# Reshaping a nanobody interface, swap by swap

The target is a carrier domain-containing protein from Nitrospina sp.

Target sequence: MSNVEIDREKIVSELIHFFQTEFPNPGIELTRTSDLPSLFLIDSLRVLTTVIHLEQQFGISLVESDINADIFQNIESLTNFVLTKLSTT

Starting nanobody: QVQLVESGGGSVQAGGSLRLSCAASGKTSLIGTVGWFRQAPGKEREGVAALNVEDGNTYYADSVKGRFTVSLDNAKNTVYLQMNSLKPEDTALYYCAAANRYISSWRTEQAYGYWGQGTQVTVSA

Folding the sequences together gives this model.
Amino acid sequence: MSNVEIDREKIVSELIHFFQTEFPNPGIELTRTSDLPSLFLIDSLRVLTTVIHLEQQFGISLVESDINADIFQNIESLTNFVLTKLSTT
Amino acid sequence: QVQLVESGGGSVQAGGSLRLSCAASGKTSLIGTVGWFRQAPGKEREGVAALNVEDGNTYYADSVKGRFTVSLDNAKNTVYLQMNSLKPEDTALYYCAAANRYISSWRTEQAYGYWGQGTQVTVSA
């Protein structure tokens, strides 16, 4: 039985690109473990913008319980969340 | 979100040609790969050919290499399967299917989240 393979690195690179272009933060090197709430997601508009991007770019749906500090902590946690949504269809 | 409609099936004699069409509608920006699958009576469904719409790469099962060609018409959001030198063993119900941009497999049917209804191809000896 074949397993479905998802390109994790494509997701990571696209998320990094999104934060760097939508929420420029000069002098900060964005890595997979960079703290998104303190560095990029400083207000509710930015969180909403990110939710819309996740839904549109990845073709996934978020519910209110998905919008939380654990999932939005860093690129790694967002990537894991996107992987989970893509694999449960 | 994405709907796929096949057309172009029918009956031909061995050695003949058919062109199948797979028209995509809805949120087609989510599509990364379009694949063709077929299921002959009493057999499991198998991958036949695929096209990655982002880089243009094509993939074929060994049984159809050199006889089948997959292509894309971006203006019509349609993928074609040109089937030449058809054999009776090509008789099957043919499906087009689409996988999202983040799936890396071309041949595994579980990788494809969107499926057409199927179009019958019958090749008589």

All structures and binding outcomes here are computed predictions, and none has been checked by experiment.

## CDR3 and CDR1 along the target's helices

The first variant is Arg101→Met, in the binder's CDR3 loop (numbered sequentially along the chain). Arg101 forms a salt bridge with target Glu14, and its backbone hydrogen-bonds to target Lys10, a nearby like charge. The swap is predicted to diminish binding sharply. No reliable complex emerges, suggesting that the salt bridge outweighs any repulsion from Lys10.

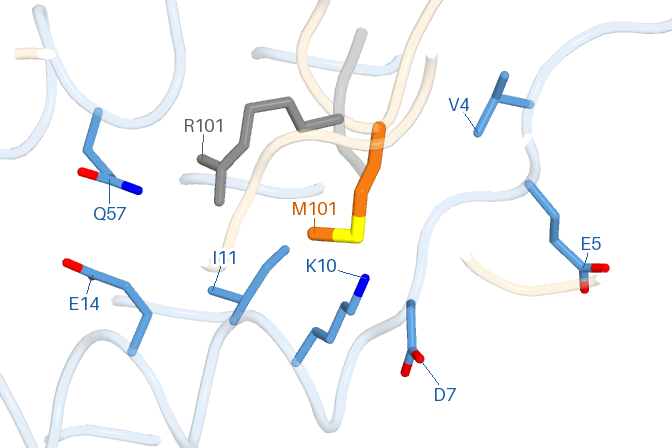
Arg101→Met, with the old side chain gray, the new one orange, and target residues including Lys10 and Glu14 blue. These views use one predicted model apiece and draw its polar contacts as dashes; only those that persist from model to model count as bonds in the text.

In CDR1, Lys27→His replaces a lysine that hydrogen-bonds to the backbone of target Gln56. Expected affinity is about unchanged. Histidine only grazes Gln56, so that bond probably contributes little, and the starting design stays.

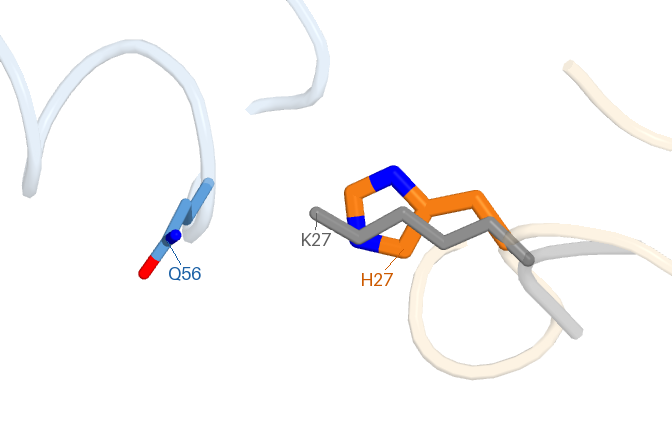
Lys27→His beside target Gln56.

Next comes Lys27→His + Tyr102→Phe + Gly113→Lys. Lys27 has its bond to Gln56, while Gly113 has no lasting contact. Tyr102 nestles among target Lys10, Ile11, Glu14, Phe58 and Leu86, hydrogen-bonding to Glu14 and Gln57.

This variant is expected to be a stronger binder and becomes the best design so far. Phe102 gives up those hydrogen bonds but keeps most of the packing and a backbone bond to target Asp7. His27 brushes Gln56, and Lys113 just reaches target Gly59 and Thr89. This variant alone cannot show which swap helps.

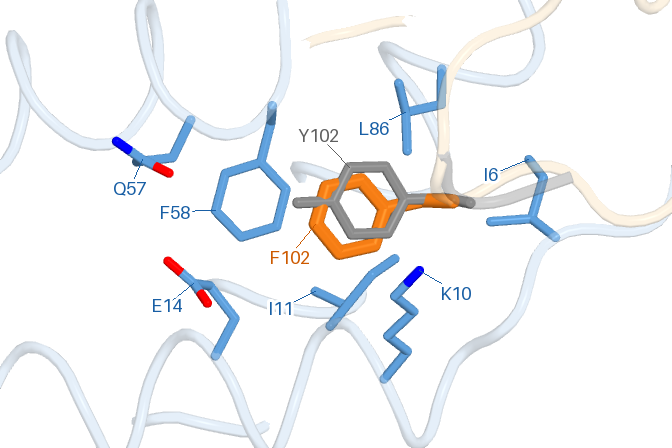
Tyr102→Phe among target Lys10, Ile11, Glu14, Gln57 and Phe58.

Phe102→Tyr returns the hydroxyl to the ring lying against target Lys10, Ile11, Glu14 and Phe58. The swap is expected to reduce affinity. Hydrogen bonds to Glu14 and Gln57 reappear, while binder Asn100 loses contact with target Leu86. Phenylalanine is therefore preferred here, perhaps because stripping water from the hydroxyl costs more than its bonds repay.

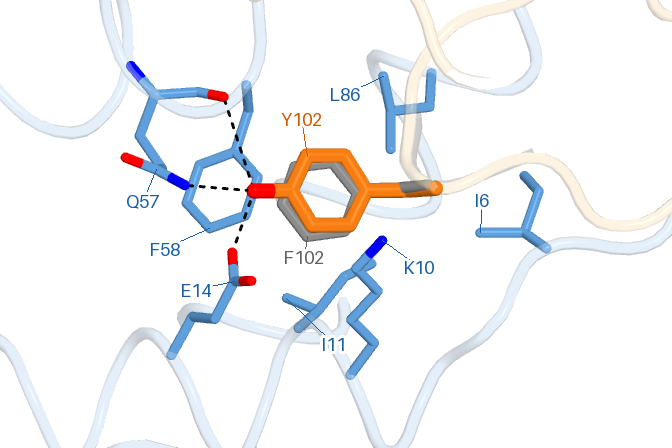
Phe102→Tyr near target Glu14, Gln57, Phe58 and Leu86.

Phe102→Leu + Gln110→Phe changes the same packed ring, along with a glutamine that skims target Val4. By the model, this variant is far less likely to bind, and it finds no convincing placement. Leucine may fill the ring's space poorly, though the swap at 110 could share the blame.

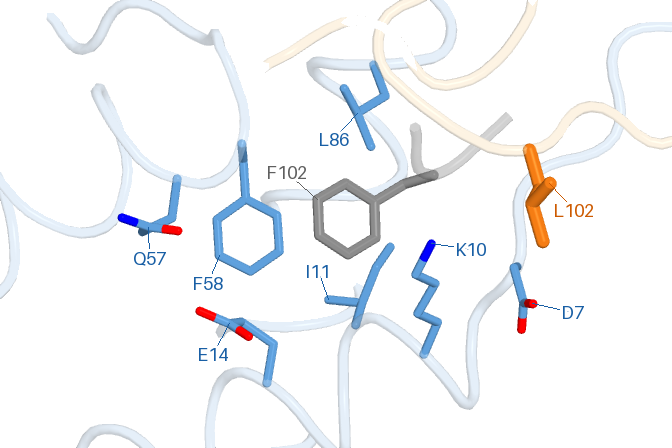
Phe102→Leu laid onto the earlier design's pose, near target Ile11, Phe58 and Leu86.

## CDR3 and the target's N-terminal stretch

Ser104→Lys alters a residue that hydrogen-bonds to target Glu5 through both backbone and side chain. The swap is predicted to boost binding and joins the best design so far. Lysine keeps the backbone bond, lies along target Glu5 and Asp7, and forms a salt bridge with Glu5. A long, positive side chain plausibly suits this acidic stretch. Elsewhere, binder Leu30 gains contact with target Phe58, and binder Ile103 with target Ile6.

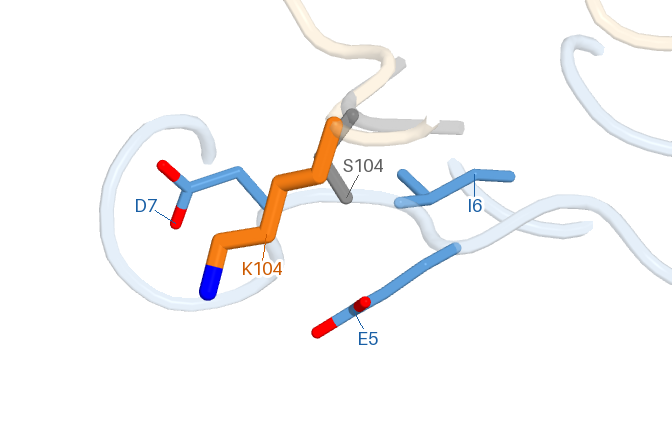
Ser104→Lys alongside target Glu5, Ile6 and Asp7.

Lys104→Asn + Ala111→Met replaces that salt-bridging lysine and an alanine resting on target Val4. The result is expected to be a weaker binder. Asn104 keeps the backbone bond and packing but cannot form the salt bridge. Met111 reaches target Met1, Glu5 and Ile6, and binder Ser105 loses its bonds to the target backbone. Either the lost charge or the added bulk could be responsible.

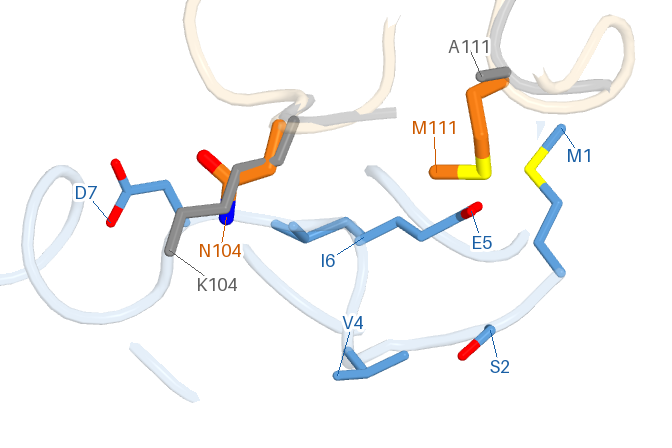
Lys104→Asn + Ala111→Met with target Met1, Val4, Glu5, Ile6 and Asp7.

## The middle of CDR3

In Asn100→Ser + Phe102→Ser + Ser105→Tyr, the ring against target Ile11 and Phe58 changes along with residues that hydrogen-bond to the target backbone: Asn100 at Phe58, and Ser105 at Asn3 and Glu5. The combination is expected to reduce affinity greatly, and no dependable bound structure results. Losing the ring's packing is a plausible cause, but the effects cannot be separated.

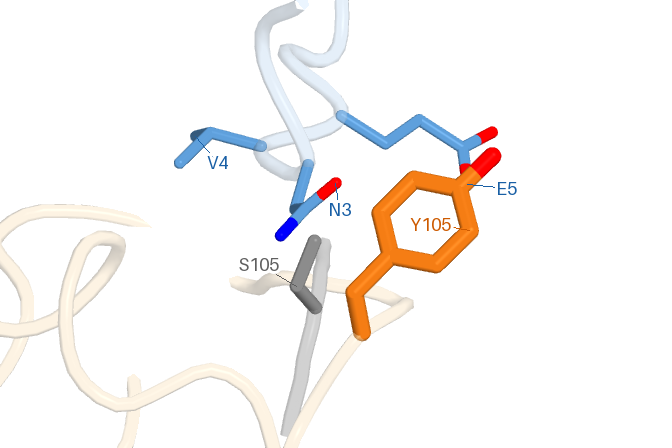
Ser105→Tyr laid onto the earlier design's pose, beside target Asn3, Val4 and Glu5.

Arg101→Trp + Ser105→Tyr + Lys113→Glu replaces the arginine paired with target Glu14, the serine bonded to target Asn3 and Glu5, and a lysine now resting on target Thr89. This variant is much less likely to bind, by the model. Its contacts cannot be assigned with confidence, though losing the salt bridge could explain the result, as with methionine at 101.

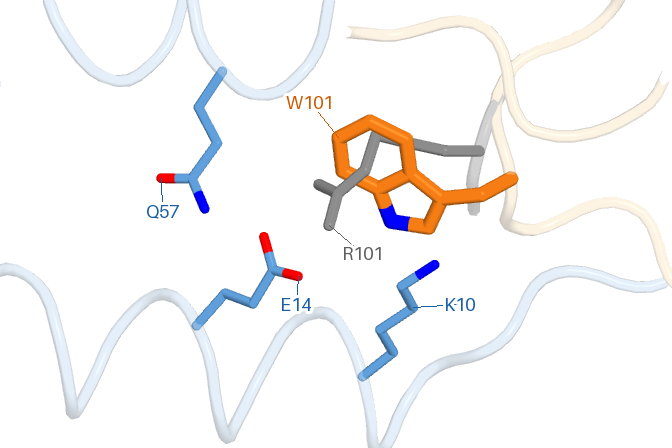
Arg101→Trp laid onto the earlier design's pose, near target Lys10, Glu14 and Gln57.

Phe102→Tyr + Gln110→Met revisits the ring between the target's helices and the glutamine at the edge of target Val4. Together, the swaps are predicted to diminish binding. Met110 still hardly reaches Val4. Tyr102 again hydrogen-bonds to target Glu14 and Gln57, while binder Asn100 loses its bond to the backbone of target Phe58. Given its earlier result alone, tyrosine is the likelier cause.

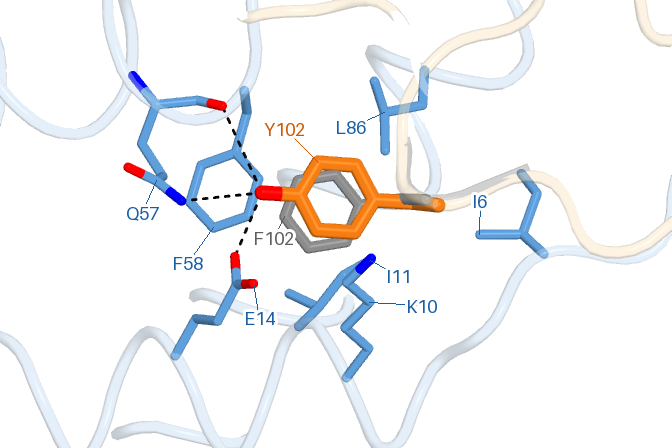
Phe102→Tyr among target Ile11, Glu14, Gln57 and Phe58.

Phe102→Thr puts a small, branched side chain where the ring meets target Lys10, Ile11, Glu14, Phe58 and Leu86. A far weaker binder is expected, with no well-defined complex. Since nothing else changes, the ring's broad nonpolar surface appears central to the interface.

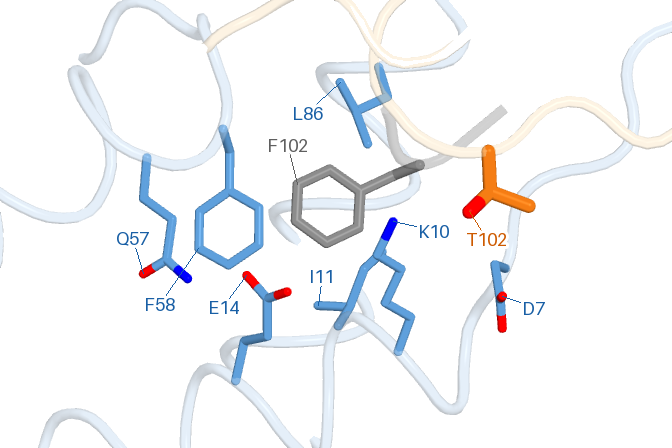
Phe102→Thr laid onto the earlier design's pose, among target Lys10, Ile11, Phe58 and Leu86.

## CDR1 and CDR3 around target Gln56 to Gly59

His27→Ser + Thr108→His changes a histidine that now leans on target Gln56 and a threonine in faint contact with target Asn3. The pair is expected to reduce affinity. Ser27 makes no consistent contact, His108 remains marginal, and binder Leu30 loses its contact with target Phe58. Looser CDR1 packing may account for the drop.

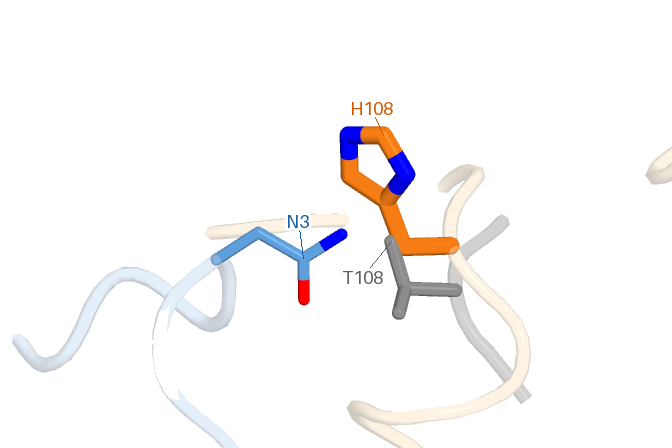
Thr108→His beside target Asn3.

Leu30→Pro replaces the leucine lying against target Phe58 and Gly59. By the model, binding becomes far less likely, and the nanobody has no clear position on the target. Proline restricts the backbone and lacks an amide hydrogen, so it may distort CDR1.

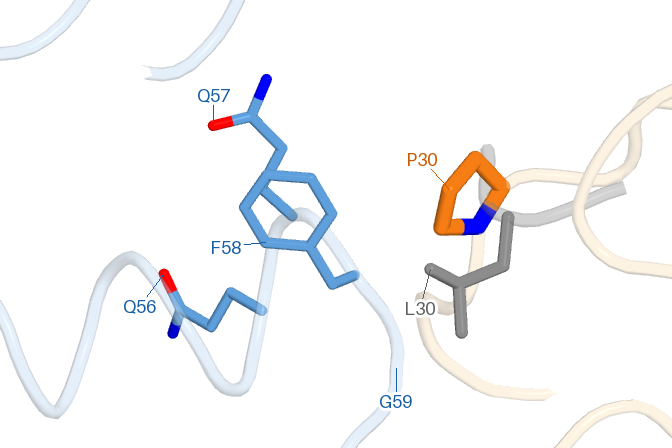
Leu30→Pro laid onto the earlier design's pose, near target Phe58 and Gly59.

Leu30→Lys brings a flexible, positive side chain to the same contact with Phe58 and Gly59. It is predicted to diminish binding severely, again without a trustworthy complex. Positive charge may be unwelcome here, though there are no contacts to show why.

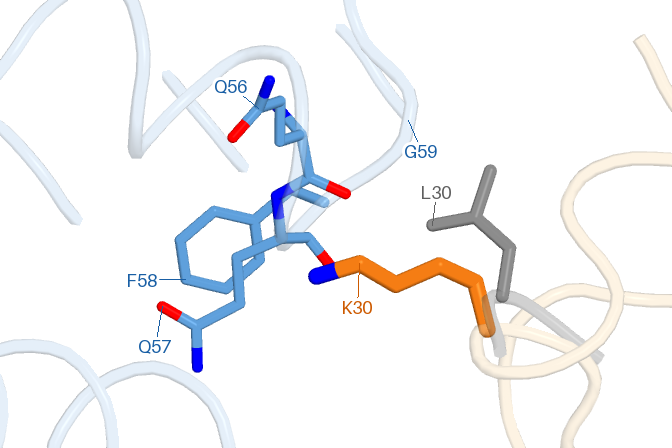
Leu30→Lys laid onto the earlier design's pose, beside target Gln56 through Gly59.

Arg101→Ala + Phe102→Tyr + Thr108→Ile changes the partner of target Glu14, the ring against target Phe58 and the threonine grazing target Asn3. This variant is expected to be a much weaker binder, and the model cannot place it reliably. Both the loss of arginine and the added hydroxyl probably contribute, judging by earlier variants.

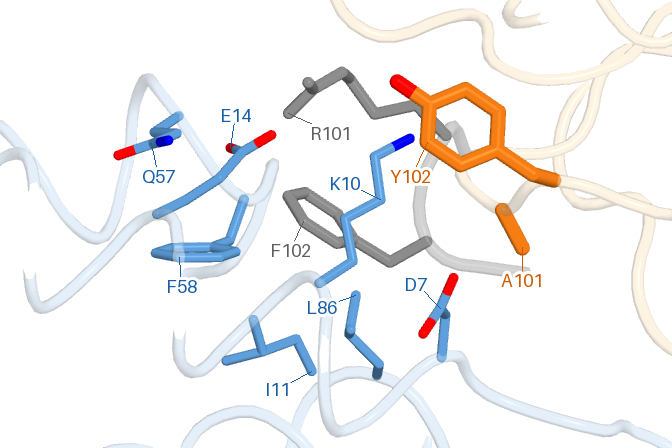
Arg101→Ala + Phe102→Tyr laid onto the earlier design's pose, near target Lys10, Glu14, Gln57 and Phe58.

Leu30→Glu + Ala111→Val replaces the leucine on target Phe58 and Gly59 and the alanine on target Val4. The pair is expected to enhance affinity, and both swaps are kept.

Glu30 holds on to Gly59 alone, while Val111 settles against target Met1 and Glu5. Binder Ser29 gains a hydrogen bond to the backbone of target Gln56, and binder Asn100 regains target Leu86. Against that, binder Ile103 and Ser105 lose some N-terminal contacts, and binder Glu54 sits near the like charge of target Glu14. The nanobody may fit better overall, but these mixed changes do not single out either swap.

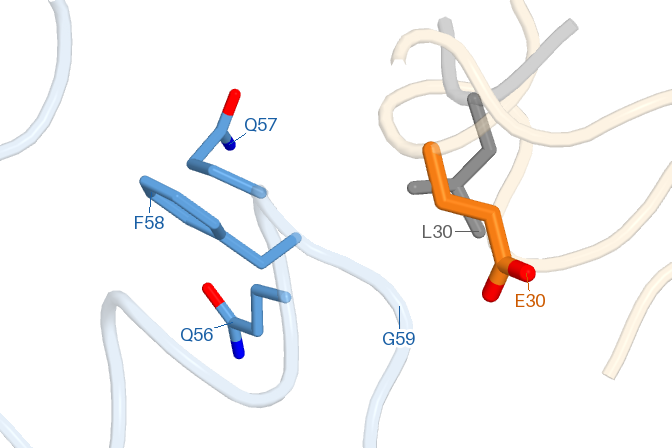
Leu30→Glu beside target Gln56, Gln57, Phe58 and Gly59.

## The whole interface

The best design overall carries Lys27→His + Leu30→Glu + Tyr102→Phe + Ser104→Lys + Ala111→Val + Gly113→Lys. It is expected to be a far stronger binder than the starting nanobody, and its interface is modelled with confidence.

Final sequence: QVQLVESGGGSVQAGGSLRLSCAASGHTSEIGTVGWFRQAPGKEREGVAALNVEDGNTYYADSVKGRFTVSLDNAKNTVYLQMNSLKPEDTALYYCAAANRFIKSWRTEQVYKYWGQGTQVTVSA

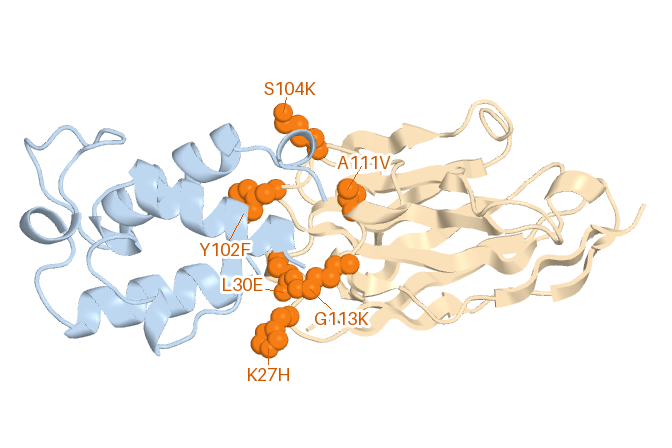
The final complex, with the target pale blue, the binder pale orange and side chains that differ from the start as orange spheres.

The predictions favor an interface carried by binder positions 101 and 102. At 101 they favor arginine, paired with target Glu14, and every variant that replaces it fares far worse. At 102 they favor phenylalanine, packed among target Lys10, Ile11, Glu14, Phe58 and Leu86. Tyrosine does less well despite its extra hydrogen bonds.

At 104, the model prefers lysine beside the target's acidic Glu5 and Asp7. The final complex keeps its packing and backbone bond without the salt bridge, so length may matter alongside charge. Glutamate at 30 and valine at 111 are favored as a pair, while His27 and Lys113 are carried along without a demonstrated benefit of their own.

The predictions argue against removing Arg101, putting a small or nonaromatic side chain at 102, or placing proline or lysine at 30.